The target is a bacterial RNA-binding S4 domain-containing protein.

Target sequence: MSGGDGQRLDKWLWHARFARTRTAAQRLIATGSVRVNREKVLSSSRLVRPGDVLTLALGRGVRIVHVLAVAERRSSAEQAALLFSEHVPAGASPPAEFRPHGSADRSGARSAATGDPED

Starting minibinder: SPELEALEAEYQRMLRQWKAQQEQRRAARARLSDSPEDRKSLAMYDFILGEYPDLIRELKAKIAALQQ

In silico complex, binder last:
């Protein structure tokens, strides 16, 4: 059984572009803004795996994110969007001005804080 | 204080989201069948709604700490 299929939470958030830098991801975790499978996590080294559900309370709203994959490196916004899917309430669109760092997907209607193509 | 105002705005946003999710779960329950797909959908709403009590409690504690 592979014991290496998990990825550190701070690295994953950075790869999926929920944070611009790994240090920013570490700060988000340390402030108690991230839960994994209903458990508040304060450790940046907590492993996350495909199938885990993250709750992100980042100030602009609560986001529920399913981990779909882990990546070996931080790649394009399009590649980062493949690492997760997000539960969006029926009939609502994602917050127009909030994005994970890295576009989560190529949604057609948004005015993300657009000037942030990457870190 | 700007910090307190930001936390209070976040608190009100979170309460609105919580209420909206409750309404959406109620509406979904009325529409959905017992199919496996529909049971999975309702379980996701239950997961989401279960997150809010802790998040709200923590945010209120932060606000209270700033009001001293």
């Amino acid at each position: 059984m592979s014991g290496g299929d998990g990825q550190r939470l701070d690295k994953w958030l950075w790869h999926a572009r929920f944070a611009r830098t790994r240090t920013a991801a570490q700060r988000l975790i340390a402030t108690g803004s991230v839960r994994v499978n209903r458990e508040k996590v304060l450790s940046s080294s907590r492993l996350v795996r495909p199938g885990d559900v993250l709750t992100l309370a980042l100030g602009r709203g609560v986001r529920i994110v399913h981990v779909l994959a882990v990546a070996e490196r931080r790649s394009s916004a399009e590649q980062a969007a493949l690492l997760f899917s997000e539960h969006v309430p029926a009939g609502a669109s994602p917050p127009a001005e909030f994005r994970p760092h890295g576009s989560a997907d190529r949604s057609g209607a948004r005015s993300a804080a657009t000037g942030d193509p990457e870190d | 204080s700007p910090e307190l105002e930001a936390l209070e705005a976040e608190y009100q946003r979170m309460l609105r989201q919580w209420k909206a999710q409750q309404e959406q779960r109620r509406a979904a329950r009325a529409r959905l069948s017992d199919s496996p797909e529909d049971r999975k959908s309702l379980a996701m709403y239950d997961f989401i709604l279960g997150e809010y009590p802790d998040l709200i409690r923590e945010l209120k504690a932060k606000i209270a700490a700033l009001q001293q």

Every structure here is a computed model, and every statement about binding is a prediction drawn from such models rather than a measurement.

## Step 1: E10S and R13E

Computationally, the binder carrying E10S and R13E binds less favorably than its parent, the starting design. Both positions sit in the binder's first helix, facing a target loop. R13 hydrogen-bonds to the backbone of target G59 and rests against R60, while E13 keeps only the R60 contact. S10 forms its own hydrogen bond to G59, but that apparently does not compensate, and binder Q17 also loses touch with target G61. Neither substitution is kept.

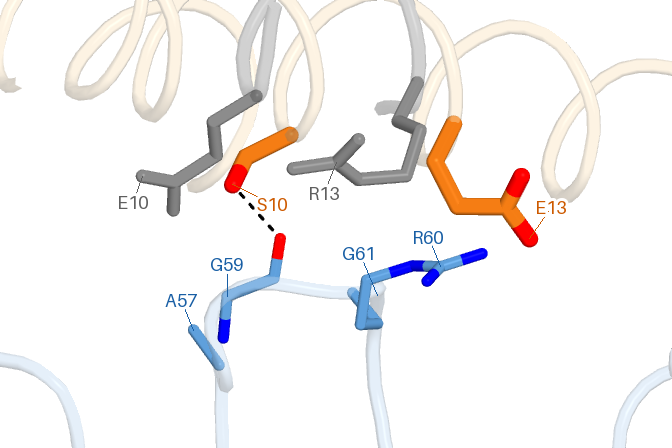
R13E and E10S beside target G59 and R60, with old side chains in gray, new ones in orange and target residues in blue. Here and below, any dashes link polar atoms that lie close in one sampled model; the text follows the consensus of the predictions, so the two can differ.

## Step 2: E10L and E51N

In the presence of E10L and E51N, predicted binding appears greatly diminished, and the model cannot place the binder reliably. In the parent, E51 on the second helix forms salt bridges with target R35 and R38 and a hydrogen bond with T55. Asparagine is shorter and neutral, so it cannot supply that charge pairing. This is a plausible cause, though E10L, next to target G59, may contribute. The parent stays.

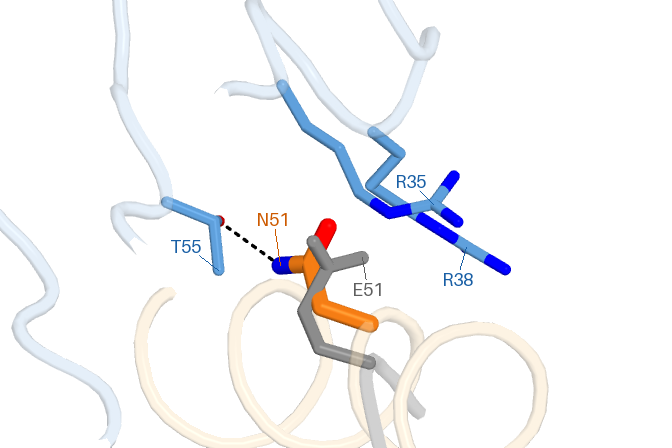
E51N with target R35, R38 and T55.

## Step 3: Y52F

In silico, the Y52F variant's affinity improves over the parent's. Both rings lie against target V62 from the binder's second helix, so the contacts alone do not explain the gain. Phenylalanine lacks tyrosine's hydroxyl, and a purely nonpolar ring may be more comfortable beside a valine. Y52F is carried forward.

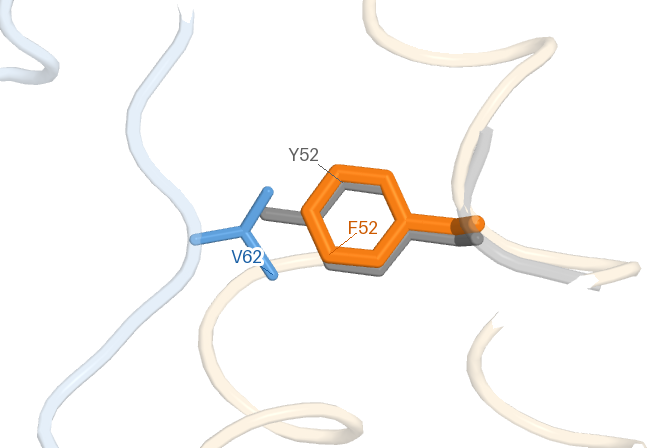
Y52F next to target V62.

## Step 4: D54Y and L55Q

The binder carrying D54Y and L55Q is computed to bind far less favorably than the parent, with no dependable docked position. These neighbors on the second helix do different jobs: D54 pairs with the charge of target R35, and L55 offers a nonpolar surface to target V62. The variant removes the acid and makes the leucine position polar. Either could be costly, and both are dropped.

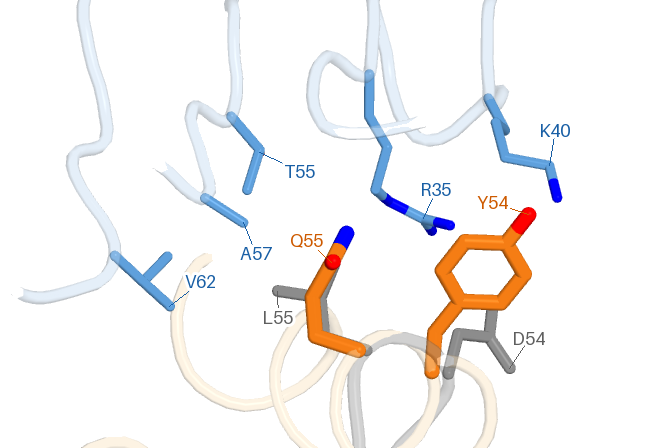
L55Q and D54Y laid onto the earlier design's pose, near target R35, K40 and V62.

## Step 5: F52L and E58M

With F52L and E58M, modeled binding appears much weaker, and the binder's placement becomes uncertain. Leucine keeps position 52 nonpolar but gives up the broad ring that meets target V62. Farther along the second helix, methionine cannot reproduce the salt bridge between E58 and target K40. The two effects cannot be separated, and the parent is unchanged.

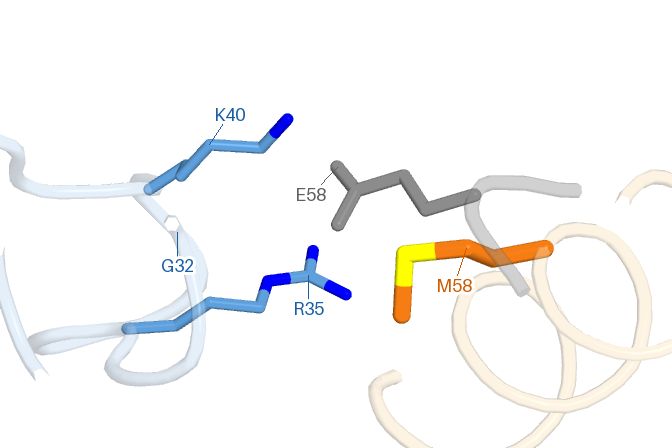
E58M with target G32, R35 and K40.

## Step 6: E10K and F47M

In silico, the affinity of the E10K and F47M variant falls far below the parent's, and no convincing complex emerges. Binder F47, on the second helix, sits against target R38, V53 and I64, where a flexible methionine may fit less snugly than a flat ring. E10K also reverses a charge beside the target loop that carries R60, which could add repulsion. Both are discarded.

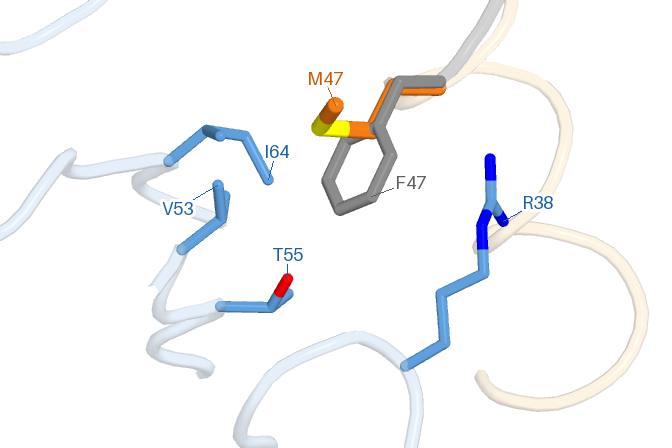
F47M laid onto the earlier design's pose, among target R38, V53, T55 and I64.

## Step 7: S41M

Computationally, the binder carrying S41M binds comparably to the parent. S41, on the second helix, has no lasting contact with the target, and the longer methionine only grazes target A90. That seems too little added surface to matter, so the parent keeps its serine.

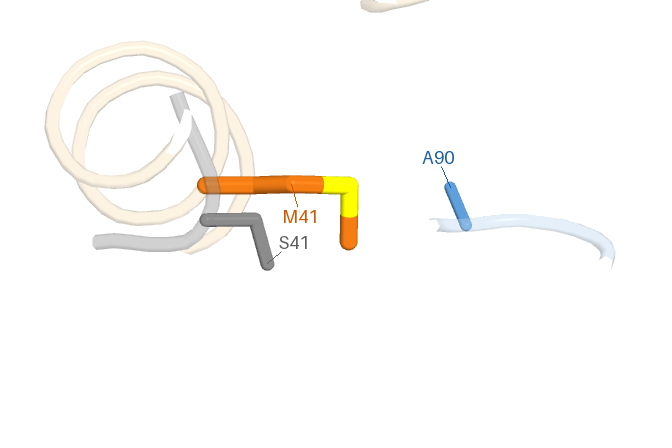
S41M near target A90.

## Step 8: M44R

In the presence of M44R, predicted binding appears enhanced. M44 on the second helix touches target H66 and H87, whereas arginine touches only H87. The contacts from binder Q24 to target P89 and from binder I48 to target H87 also disappear, so added contact does not account for the result. Arginine may suit a partly exposed site, with its stem against the histidine and its charge in water. M44R joins the parent.

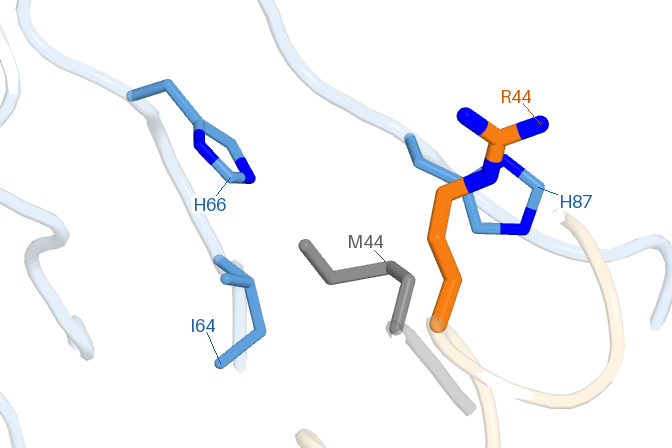
M44R with target I64, H66 and H87.

## Step 9: Q24I and R44V

The modeled affinity of the Q24I and R44V variant declines relative to the parent's. On the first helix, position 24 trades contacts with target A90 and G91 for one with P89. V44 still reaches target H87, but it is short, uncharged and less suited to a helix than arginine. Losing the arginine may be what hurts, although Q24I cannot be excluded. Neither is retained.

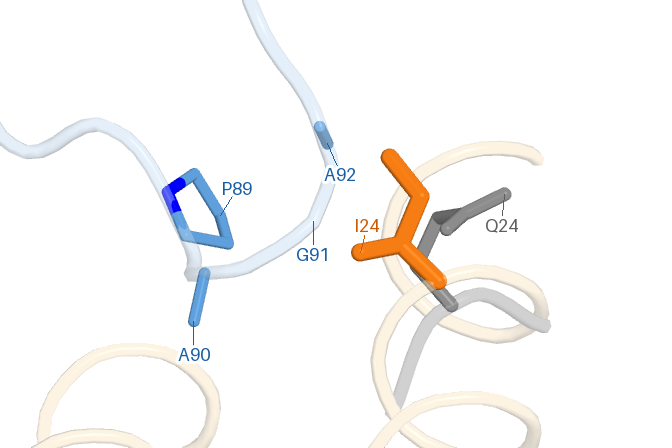
Q24I beside target P89, A90, G91 and A92.

## Step 10: Y45I and F47W

Computationally, the binder carrying Y45I and F47W binds less well than the parent. On the second helix, Y45 lies against target P89, and isoleucine loses that contact. W47 keeps the phenylalanine's contacts with target R38, V53 and I64, along with its backbone hydrogen bond to R38. The missing ring against proline is the more visible loss, but tryptophan's bulk may carry a cost too. The parent stands.

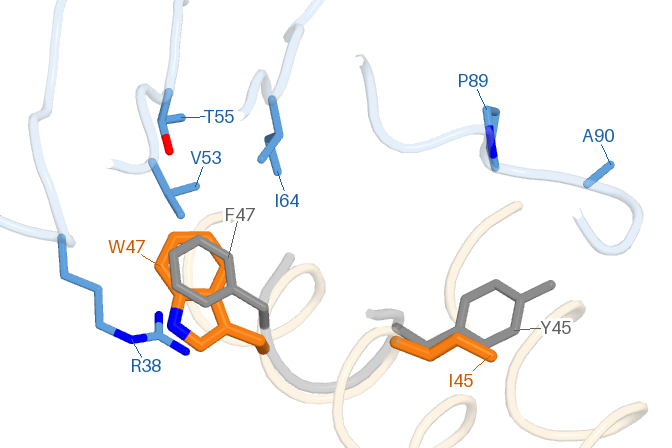
F47W and Y45I with target R38, V53, I64 and P89.

## Step 11: R16K and K62Y

With R16K and K62Y in place, predicted binding appears diminished. Position 16 on the first helix makes no persistent target contact as either arginine or lysine. K62, late in the binder's second helix, hydrogen-bonds to the backbone of target T31, and tyrosine does not replace that link. A long, flexible side chain ending in an amine may reach this backbone more easily. Both substitutions are set aside.

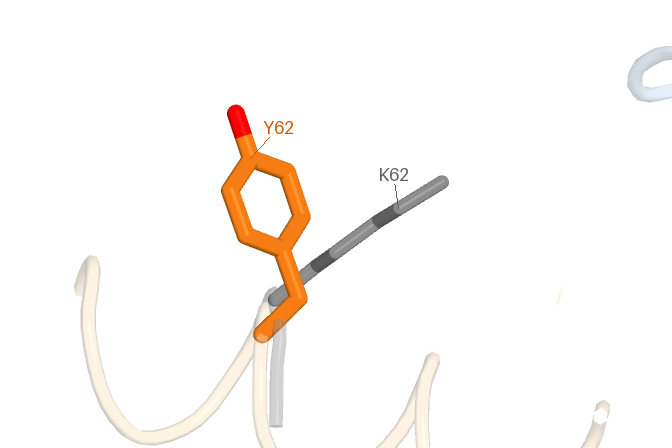
K62Y with the old binder laid onto the new pose and no target residue close enough to draw.

## Step 12: A20V and K62V

In silico, the affinity of the A20V and K62V variant drops sharply from the parent's, and the binder shifts on the target. A20, on the first helix, only brushes target A92, and V20 holds no steady contact. Valine at binder position 62 cannot make the side-chain hydrogen bond to target T31, so that link is lost again. Valine also favors helices less than either residue it replaces, which may add to the damage. Neither goes forward.

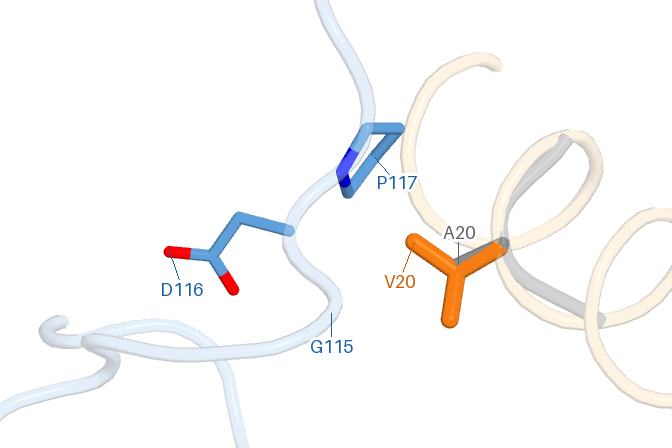
A20V with the old binder laid onto the new pose, near target G115, D116 and P117.

## Step 13: S41M and I48T

The binder carrying S41M and I48T is computed to bind more favorably than the parent. M41 now rests on target P89, where the serine only skimmed H87. The smaller T48 gives up target V62 but stays against I64. Nearby on the second helix, binder Y45 gains contact with target V88, F47 with H87, and E51 with I64, which suggests the helix settles more closely.

S41M alone made little difference in step 7, but that was on a different parent, so the gain cannot be assigned to I48T alone. Both are carried forward.

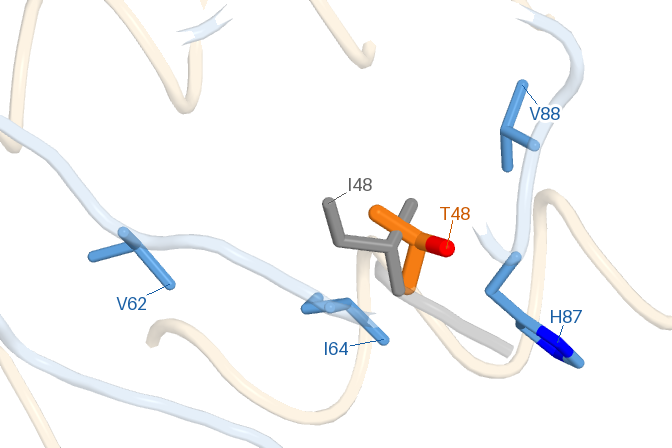
I48T among target V62, I64, H87 and V88.

## Step 14: Q17T and E51H

In the presence of Q17T and E51H, predicted binding appears severely reduced, and the model finds no arrangement it trusts. Q17 reaches from the first helix to hydrogen-bond with the backbone of target V62, a distance threonine may be too short to span. Histidine at 51 lacks the negative charge that pairs with target R35 and R38. Both helices thus stand to lose a polar anchor, and the parent is retained.

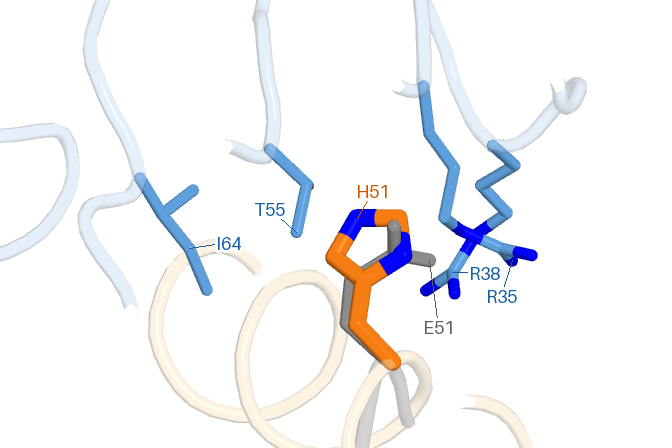
E51H laid onto the earlier design's pose, with target R35, R38, T55 and I64.

## Step 15: F47A

In silico, the F47A variant's affinity falls steeply relative to the parent's, leaving no reliable binding geometry. The parent's ring lies among target R38, V53, I64 and H87, and alanine's methyl group can cover little of that surface. With no accompanying substitution, this step shows directly how much the prediction depends on the side chain at 47. F47 stays.

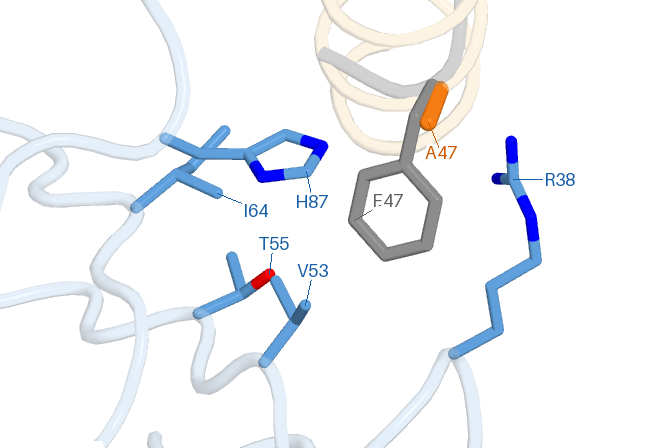
F47A laid onto the earlier design's pose, among target R38, V53, I64 and H87.

## Step 16: Q21L and L49V

Computationally, the binder carrying Q21L and L49V binds better than the parent. Q21 on the first helix has no regular partner on the target, while leucine makes a nonpolar contact with target A92. Position 49 on the second helix has no stable target contact before or after. The new leucine contact is the simpler explanation, though V49 could act through the binder's own packing. Both enter the parent.

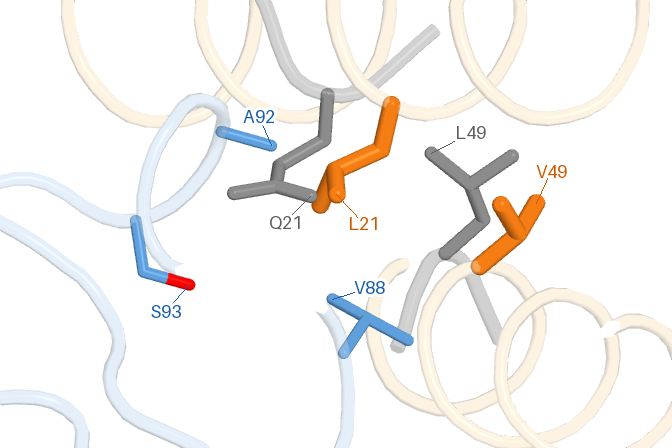
Q21L and L49V with target V88, A92 and S93.

## Step 17: K60R

With K60R, predicted binding appears unaffected. Neither side chain at this second-helix position engages the target in a sustained way, and the swap preserves the positive charge, so there is little for the interface to register. The parent keeps K60.

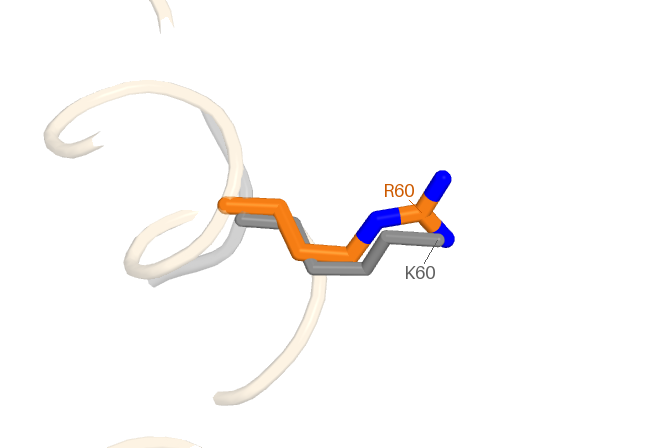
K60R, with no target residue close enough to draw.

## Step 18: Q24R

In silico, the Q24R variant's affinity is on par with the parent's. Q24 touches target A92, while arginine instead hydrogen-bonds to the backbone of target P89. Binder L21 loses its own contact with A92 at the same time, so the gains and losses along this loop may cancel. Q24R is not adopted.

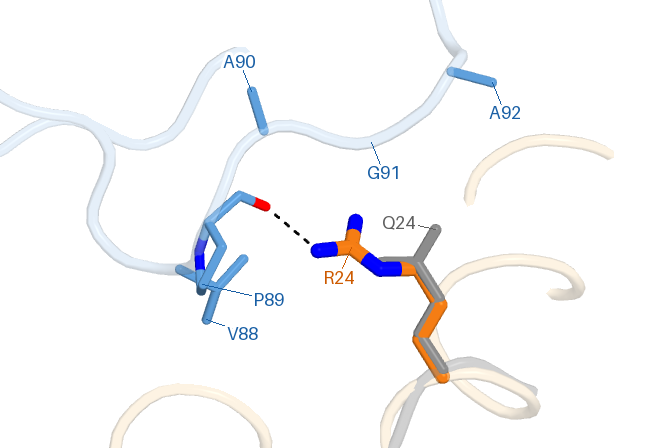
Q24R beside the target stretch from V88 to A92.

## Step 19: E51F

The binder carrying E51F is computed to bind far less favorably than the parent, and its position on the target is unresolved. E51 pairs with target R35 and R38, hydrogen-bonds to T55 and touches I64. Phenylalanine could offer nonpolar contact but cannot make those salt bridges or that hydrogen bond. This lone substitution supports the inference from E51N and E51H that the site needs the acidic group. E51 remains.

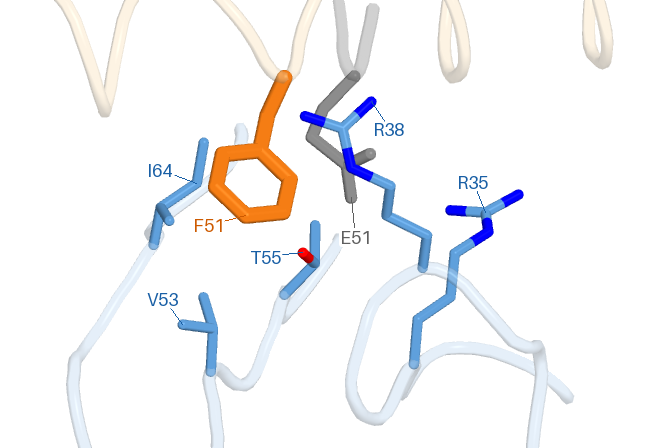
E51F with target R35, R38, V53, T55 and I64.

## The best design overall

The best design comes from step 16 and carries Q21L, S41M, M44R, I48T, L49V and Y52F. Its modeled interface is confident, and its predicted binding is far better than the starting design's.

Final sequence: SPELEALEAEYQRMLRQWKALQEQRRAARARLSDSPEDRKMLARYDFTVGEFPDLIRELKAKIAALQQ

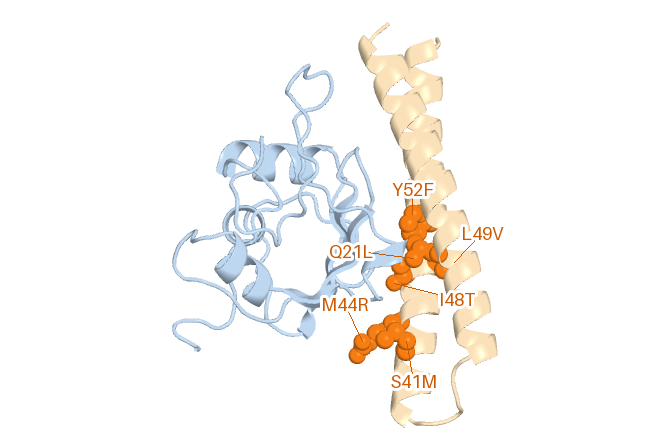
The final complex, with the target in pale blue, the binder in pale orange and side chains that differ from the start as orange spheres.

## What this target wants

The predictions favor an interface built around binder F47 and E51, each of which causes a large loss when replaced alone. Position 47 calls for an aromatic ring against target V53, I64, R38 and H87, and no variant with another residue there matched phenylalanine. Position 51 calls for an acid facing target R35, R38 and T55.

Around that center, the models prefer phenylalanine to tyrosine at 52, against target V62, and arginine to methionine at 44, beside target H87. They also favor M41 with T48, and L21 with V49, each as a pair. M41 and L21 add nonpolar contact with target P89 and A92, respectively.

The evidence for other positions comes from paired substitutions and is less certain. It favors keeping the acids D54 and E58 opposite target R35 and K40, nonpolar L55 against target V62, and the Y45 ring against target P89. It also favors the long hydrogen-bond donors R13, Q17 and K62, which reach the target backbone at G59, V62 and T31.

The changes to avoid, by these predictions, are removing acids that face the target's basic residues, shrinking the ring at 47, and replacing the side chains that bond to the target backbone. Arginine at binder position 24 or 60 is tolerated but brings no predicted gain.